User: The target is a bacterial antibiotic biosynthesis monooxygenase: MSHAGFARLPEPPYFAVVFSSQRTPGDRGYDEMSSRMAELAMTQPGYLGAESARDQQGFGITVSYWDSLDAIKQWKRHSEHRIAQEFGIAEWYQHYELRIAEVKYAYGKRQG

The starting nanobody, numbered sequentially along its chain, is: EVQLVESGGGLVQPGGSLRLSCAASGFTFSDHELSWVRQAPGKGLEWVATIDDDDDFTDYVDSVKGRFTISRDNAKKSLYLQMNSLRAEDTAVYYCAKTTGFFKPGSFAYRGQGTLVTVSS

Computed backbone of the complex, before any changes:
Amino acid sequence: MSHAGFARLPEPPYFAVVFSSQRTPGDRGYDEMSSRMAELAMTQPGYLGAESARDQQGFGITVSYWDSLDAIKQWKRHSEHRIAQEFGIAEWYQHYELRIAEVKYAYGKRQG
Amino acid sequence: EVQLVESGGGLVQPGGSLRLSCAASGFTFSDHELSWVRQAPGKGLEWVATIDDDDDFTDYVDSVKGRFTISRDNAKKSLYLQMNSLRAEDTAVYYCAKTTGFFKPGSFAYRGQGTLVTVSS
Repeated sequence: MSHAGFARLPEPPYFAVVFSSQRTPGDRGYDEMSSRMAELAMTQPGYLGAESARDQQGFGITVSYWDSLDAIKQWKRHSEHRIAQEFGIAEWYQHYELRIAEVKYAYGKRQG
Repeated sequence: EVQLVESGGGLVQPGGSLRLSCAASGFTFSDHELSWVRQAPGKGLEWVATIDDDDDFTDYVDSVKGRFTISRDNAKKSLYLQMNSLRAEDTAVYYCAKTTGFFKPGSFAYRGQGTLVTVSS
């Protein structure tokens, strides 16, 4: 079991982009694309972190965290360009939902 | 129901120009990001250009940058593609499409019948 995955975030408020998806069968370049996008996201202004999981049936959730809605908008533009230019039109998902939320309150337990 | 109707295609010599139009209905035009995609004979769909619903941001595939200009007229519910300095490799059926976000595959659920552009001597 991997334990690498928790984002280290500042105190709220901040924003979350919740992307839930069901993968199509087969890779179709997805692993390369997702690696490249994760690397790119870490360099974007306003990026705070991300958390992701995907099960063996291909259902997954990725939450990325941003300091502003403008940062999310700029990331959308940049990522769409890079995906379209480098990977073209590909069928990675059977179904997806994307939701943007403001995080107003957060708490938790850290491993000690 | 969403309808998109492309027009303006035709036969043109290399170096020539064409202006494509797309008439839209069945949705609130000004609220949506719009794109042009194309399909060359025997090939898959290729993204060409996108125009945002906000602040008129535009983006292009590198192969057409500097030659093609996407624009929209929200009052006329119309999308345009001005194509200059056309090359043989621009030969394709061009479609306008309603697009929806971060992951372009599957984003082109709504597109028209297409308009054929042939660039040939």

Expert: All structures and binding effects discussed here are computed predictions, not experimental measurements.

User: Weaker or stronger: the binder with Phe57Val, Gly101Lys and Phe108Ile?

Expert: Far weaker than the start, by prediction. Originally, Phe57 in the binder's CDR2 loop rests on target Arg77. In CDR3, Phe108 lies against target Ile89, and Gly101 grazes target Lys76 and Glu80. The mutant has no reliably modelled placement. Shrinking both aromatics may cost packing, and a lysine may crowd or repel target Lys76, but these effects cannot be separated.

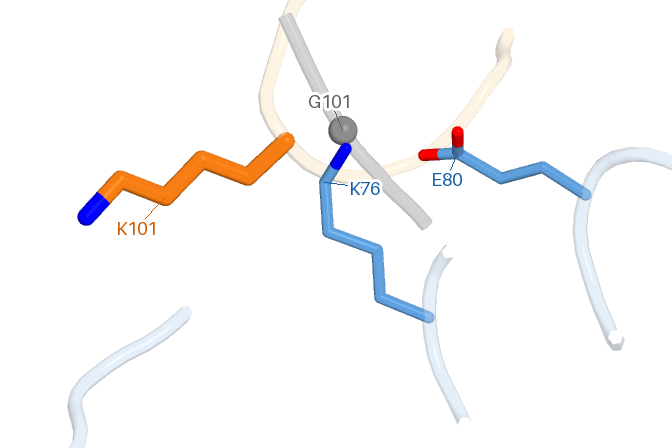
Gly101Lys with target Lys76 and Glu80, showing the old residue in gray, the new in orange and the target's in blue. In every panel, a dashed line is a polar contact in that particular model; the description keeps to bonds found in a majority of the models.

User: Would skipping the mutant with Asp52Tyr, Phe102Glu and Phe103Glu mean missing a better binder?

Expert: No, predicted binding declines. In the start, binder Asp52 forms a salt bridge with target Arg77, Phe102 sits against target Trp75, Lys76 and Leu98, and Phe103 meets target Phe19 and Ile83. No convincing complex emerges for the mutant. Two carboxylates plausibly suit that largely hydrophobic surface poorly, though no single mutation can be blamed.

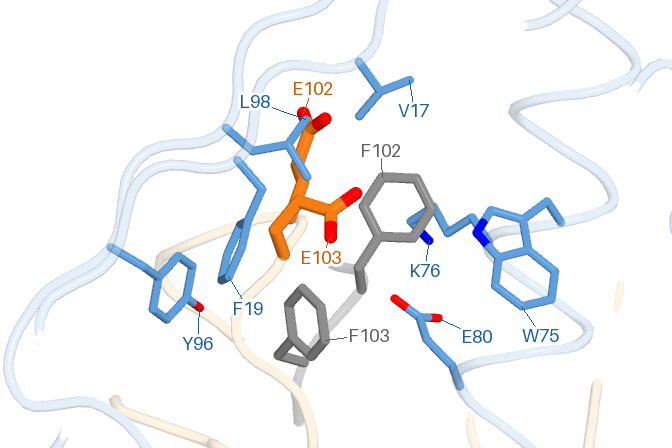
Phe102Glu and Phe103Glu overlaid on the earlier pose, with target Phe19, Trp75, Lys76 and Leu98.

User: Predict the effect of Phe102Trp on complex formation.

Expert: It is predicted to leave complex formation about the same. The larger ring keeps target Lys76 and Leu98 and exchanges Trp75 for Ile72. One hydrophobic contact seems to substitute for another, and the start remains the best design so far.

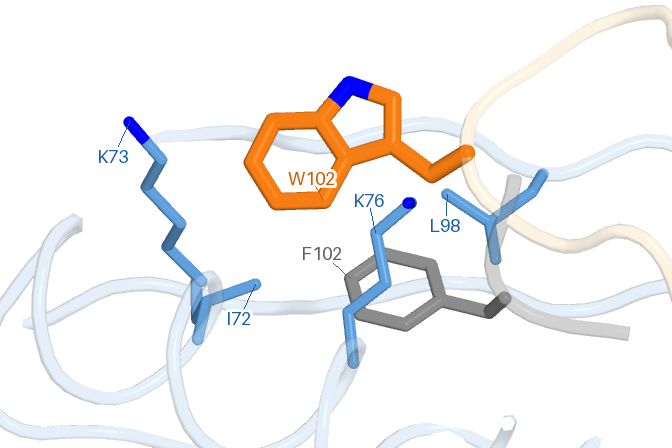
Phe102Trp with target Ile72, Lys73, Lys76 and Leu98.

User: Is Phe102Leu predicted to strengthen or weaken binding?

Expert: Neither; predicted binding holds about level. Leucine leaves the phenylalanine's partners and leans on target Glu80, while binder Pro105 picks up target Tyr93. That new contact may offset the loss of the ring.

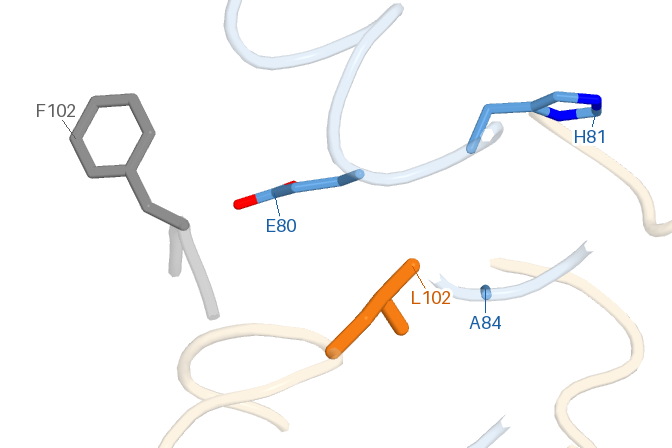
Phe102Leu with target Glu80, His81 and Ala84.

User: Would Glu33Ser make a stronger or a weaker candidate?

Expert: Much weaker, the prediction suggests. Glu33, in the binder's CDR1, forms a salt bridge with target Lys76 while sitting near the like charge of target Glu80. With serine, the binder cannot be placed with confidence. The bridge, which a short neutral side chain cannot make, apparently outweighs any repulsion.

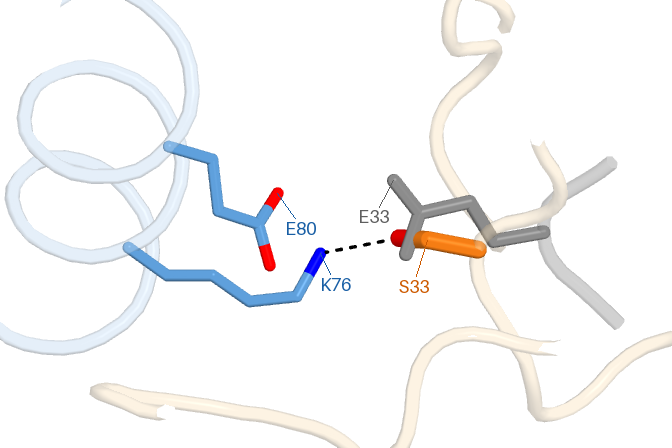
Glu33Ser with target Lys76 and Glu80.

User: Weaker or stronger: the binder with Asp55Glu?

Expert: Far weaker, as modelled. Asp55 in CDR2 pairs with both Lys73 and Arg77 on a target helix, whereas the mutant finds no dependable binding position. The charge is unchanged, so the extra methylene may put the carboxylate in the wrong place.

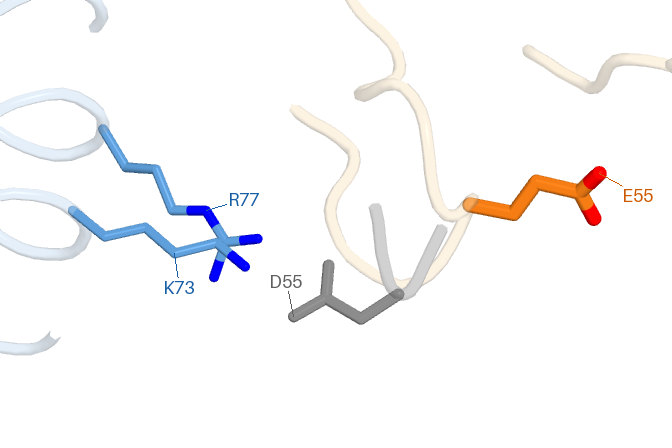
Asp55Glu overlaid on the earlier pose, with target Lys73 and Arg77.

User: If I dropped the mutant with Gly101Asn, Phe102Asn and Pro105Tyr, would I miss a better binder?

Expert: No, it is expected to bind about as well as the start. Unlike the glycine, Asn101 packs against and hydrogen-bonds to target Tyr96. Tyr105 reaches target Phe19 and Tyr93, where proline only skimmed the surface. Asn102, however, gives up the phenylalanine's packing for faint contacts, so gains and losses may cancel.

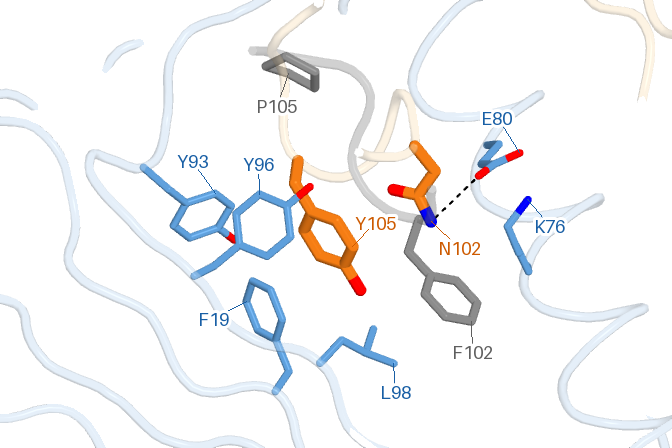
Phe102Asn and Pro105Tyr with target Phe19, Lys76, Tyr93, Tyr96 and Leu98.

User: Predict how Asp52Tyr alone affects complex formation.

Expert: Complex formation is predicted to be favoured. This CDR2 position gives up its salt bridge with target Arg77, but the tyrosine lies against that arginine and hydrogen-bonds to target Glu80. A ring tipped with a hydroxyl can serve both partners, which probably repays the lost charge pair. This becomes the best design so far.

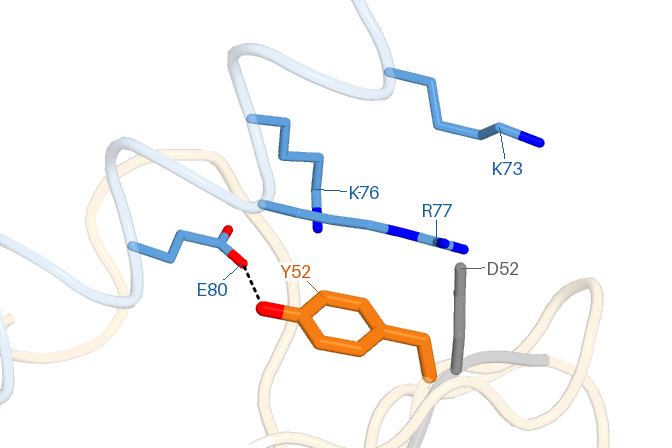
Asp52Tyr with target Lys73, Lys76, Arg77 and Glu80.

User: Is adding Phe102Trp, Phe103Gly and Pro105Val predicted to strengthen or weaken binding?

Expert: Predicted to strengthen it, and all three are carried forward. Trp102 retains target Trp75, Lys76 and Leu98 and adds Glu80. Gly103 surrenders the packing against target Phe19 and Ile83, and Val105, like the proline, makes only glancing contact. The contacts do not readily explain the gain. Adding glycine and removing proline may let CDR3 settle more comfortably, but the credit belongs to the set.

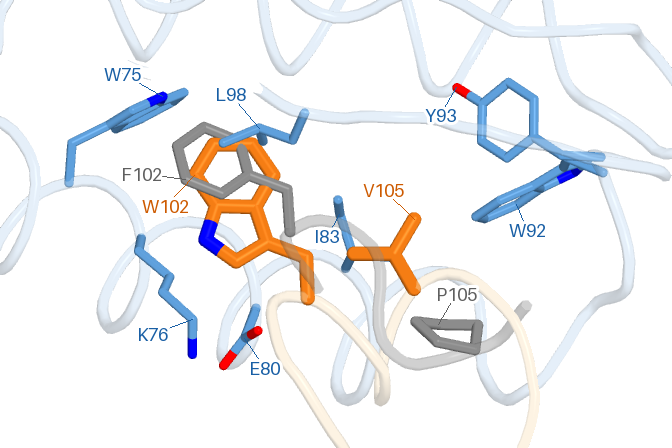
Phe102Trp and Pro105Val with target Trp75, Lys76, Glu80, Ile83, Tyr93 and Leu98.

User: Would Tyr52Asp, Asp54Glu and Val105Pro together make a stronger or a weaker candidate?

Expert: Weaker, it seems from the prediction. Asp52 regains its salt bridge with target Arg77 but loses the tyrosine's packing and hydrogen bond. Binder Asp54 bridges target Lys73 and Arg77, while Glu54 holds only Lys73. Pro105 gains target Met33, Ile83 and Trp92, and binder Trp102 and Lys104 gain target Ile100 and Phe19, respectively. The added packing apparently cannot make up for the CDR2 losses or a stiffer CDR3.

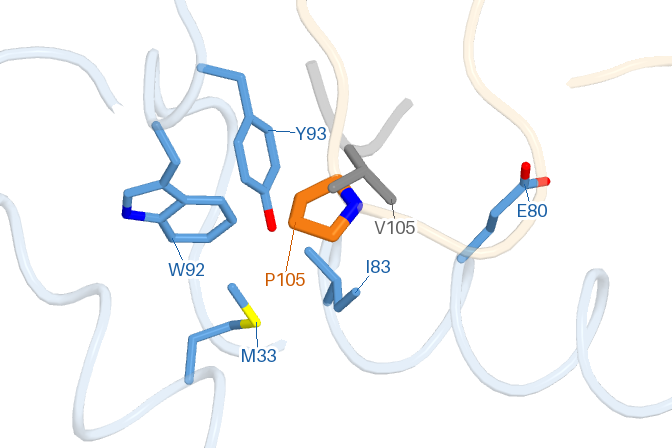
Val105Pro with target Met33, Glu80, Ile83, Trp92 and Tyr93.

User: Weaker or stronger: the binder with Gly106Arg?

Expert: Stronger, by prediction. The CDR3 glycine only brushes target Ala90 and Glu91. Arginine lies along target Glu80, forming a salt bridge with its side chain and a hydrogen bond to its backbone, so both length and positive charge appear useful. Elsewhere, the binder's Tyr60 backbone and Asp62 gain hydrogen bonds to target His81, and binder Lys104 meets target Phe19, although binder Val37 loses target Ile89. Arg106 joins the best design so far.

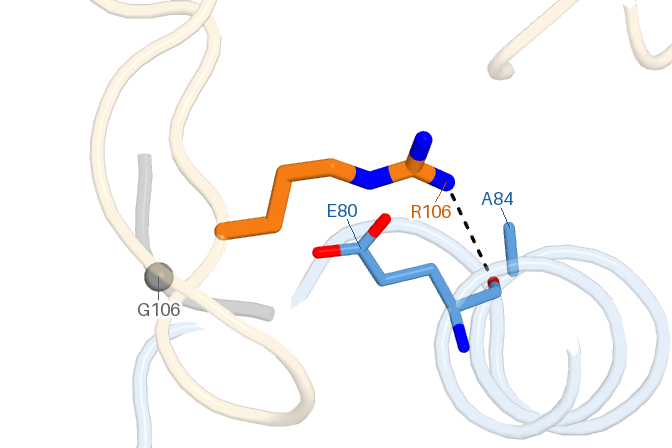
Gly106Arg with target Glu80 and Ala84.

User: Would leaving Lys104Asn off the panel mean missing a better binder?

Expert: No, computed binding is about the same, so lysine stays. Binder Lys104 rests against target Phe19, Met33 and Tyr93. Asparagine keeps the latter two, trades Phe19 for Trp92 and hydrogen-bonds to Tyr93. The positive charge therefore looks dispensable here.

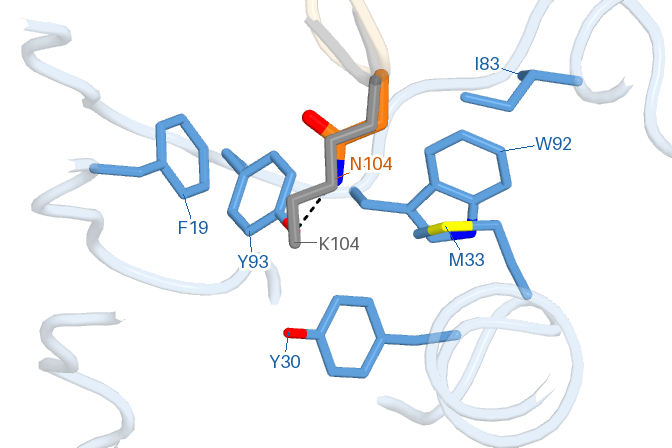
Lys104Asn with target Phe19, Met33, Trp92 and Tyr93.

User: Predict the effect of Val105Pro by itself on complex formation.

Expert: Complex formation is predicted to be strongly disfavoured. In the best design so far, Val105 nestles against target Phe19, Tyr93 and Tyr96. Proline instead meets target Ile83, Trp92 and Tyr93, and its neighbours suffer: binder Lys104 loses target Met33, and Arg106 loses its hydrogen bond to the backbone of target Glu80. Proline's restricted backbone probably reshapes the loop.

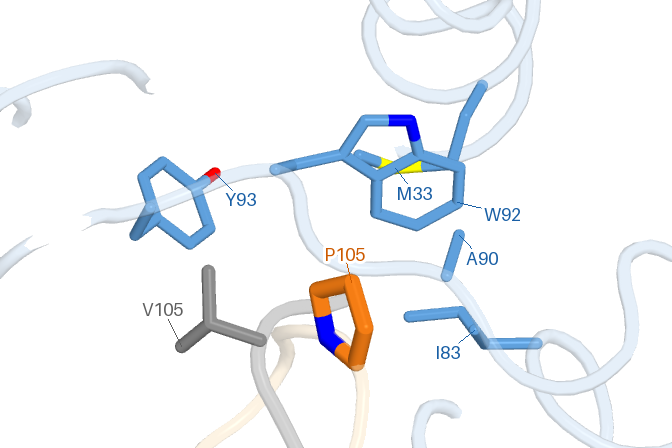
Val105Pro with target Met33, Ile83, Trp92 and Tyr93.

User: Is the mutant with Tyr52Thr, Gly103Arg and Arg106Leu predicted to strengthen or weaken binding?

Expert: Predicted to weaken it greatly. All three original residues hydrogen-bond to target Glu80, Gly103 through its backbone, and none of the replacements does. Thr52 has no lasting contact, Arg103 lies against target Phe19 and Tyr93, and Leu106 meets target Ile89.

The binder also shifts. Its Asp54 loses both salt bridges and its Lys104 leaves target Phe19. New bridges from binder Asp55 to target Lys73 and from Lys104 to target Glu80, plus binder Val37 against target Ile89, do not appear to compensate. Losing the hydrogen bonds is a plausible cause, but no mutation is isolated.

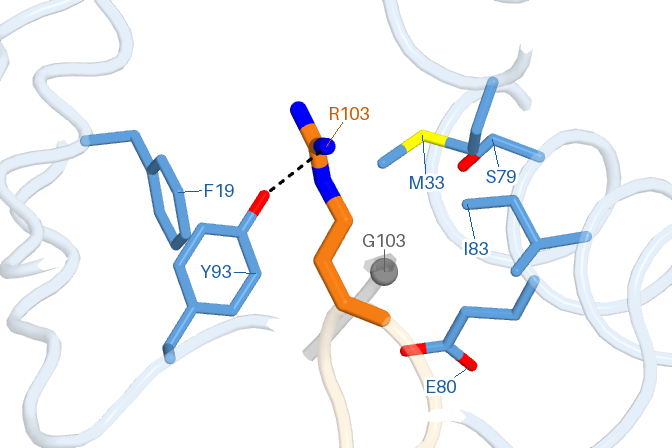
Gly103Arg with target Phe19, Met33, Glu80 and Tyr93.

User: Would Lys104Tyr be a stronger or a weaker candidate?

Expert: Neither; it is modelled as roughly equivalent, and lysine is retained. Tyrosine keeps target Phe19, Met33 and Tyr93 and adds Ile83. A ring suits these hydrophobic neighbours, but lysine's long carbon chain may already do much the same job.

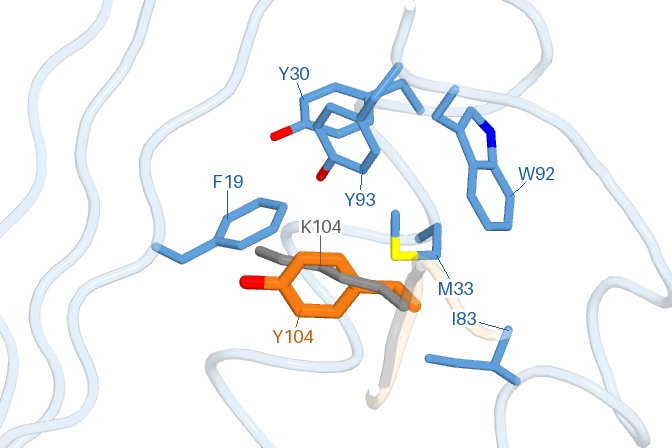
Lys104Tyr with target Phe19, Met33, Ile83 and Tyr93.

User: Weaker or stronger: the binder with Arg106Thr?

Expert: Far weaker, as computed. Arginine's salt bridge, hydrogen bond and packing with target Glu80 all disappear, and threonine finds no consistent partner. It is presumably too short, as well as lacking the complementary charge.

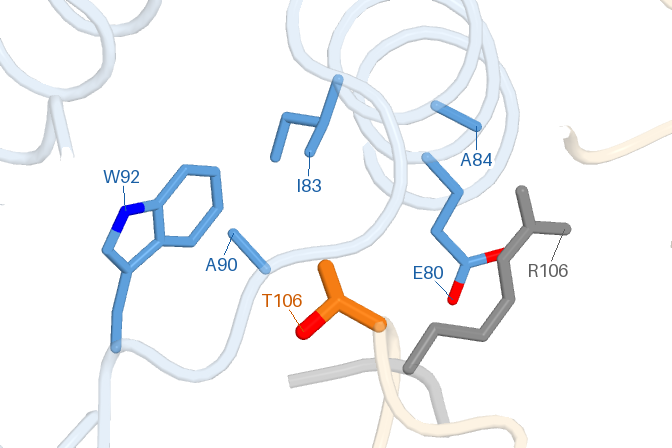
Arg106Thr with target Glu80, Ile83 and Ala84.

User: If I set aside Phe57Trp, would I miss a better binder?

Expert: No, predicted binding is about the same, so phenylalanine stays. Either ring rests on target Arg77. The larger one adds no partner, and the backbone of binder Tyr60 loses its hydrogen bond to target His81, with little apparent net effect.

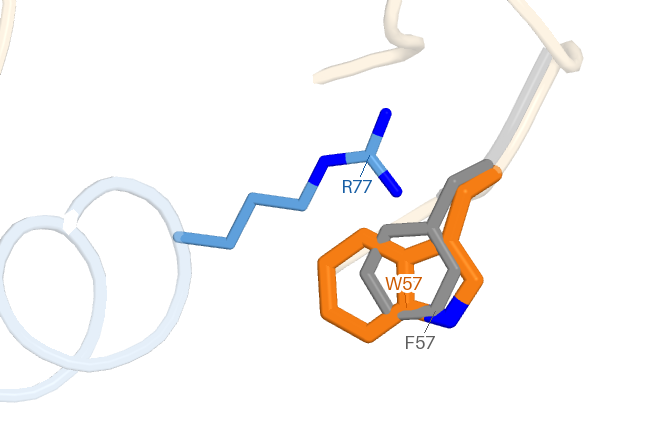
Phe57Trp with target Arg77.

User: Which design is best overall?

Expert: The one carrying Asp52Tyr, Phe102Trp, Phe103Gly, Pro105Val and Gly106Arg. It is predicted to bind far better than the start, with moderate confidence in the modelled interface.

Its sequence is: EVQLVESGGGLVQPGGSLRLSCAASGFTFSDHELSWVRQAPGKGLEWVATIYDDDDFTDYVDSVKGRFTISRDNAKKSLYLQMNSLRAEDTAVYYCAKTTGWGKVRSFAYRGQGTLVTVSS

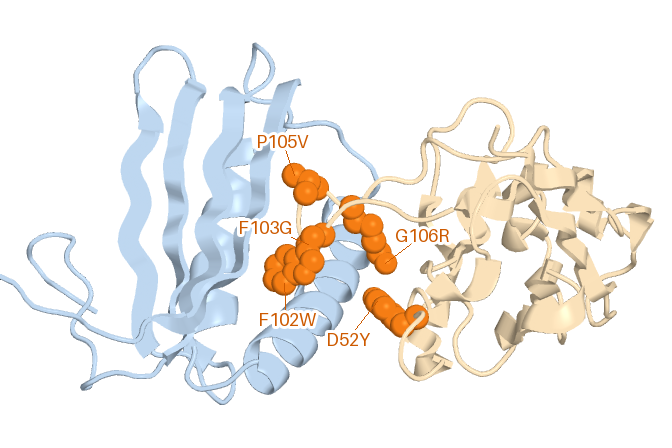
The whole final complex, with the target in pale blue, the binder in pale orange and side chains that differ from the start as orange spheres.

User: What does this target want from a binder?

Expert: The predictions favour a close match to its charged helical face. Target Lys73, Lys76 and Arg77 are met by binder Glu33, Asp54 and Asp55, with an aromatic ring at binder position 57 against the arginine. Target Glu80 is best served by tyrosine at binder position 52 and arginine at 106, each supported by a single mutation.

Beside that face, the favoured CDR3 covers hydrophobic strand residues, with Trp102 against target Val17 and Leu98, and Val105 against target Phe19 and Tyr96. Binder Gly103 may help the loop fit. Binder position 104 accepts lysine, asparagine or tyrosine, and 102 accepts phenylalanine, tryptophan or leucine, at least in the starting design. Binder Leu45, Trp47 and Phe108 cover target Ile89, while binder Asp59, Tyr60 and Asp62 hydrogen-bond to target His81, though none of these is varied alone.

The predictions argue against removing the acid at binder position 33, lengthening it at 55, replacing Arg106 with a short neutral residue, or putting proline at 105 beside that arginine. Less certainly, they also discourage acids at 102 and 103, which face a largely hydrophobic patch.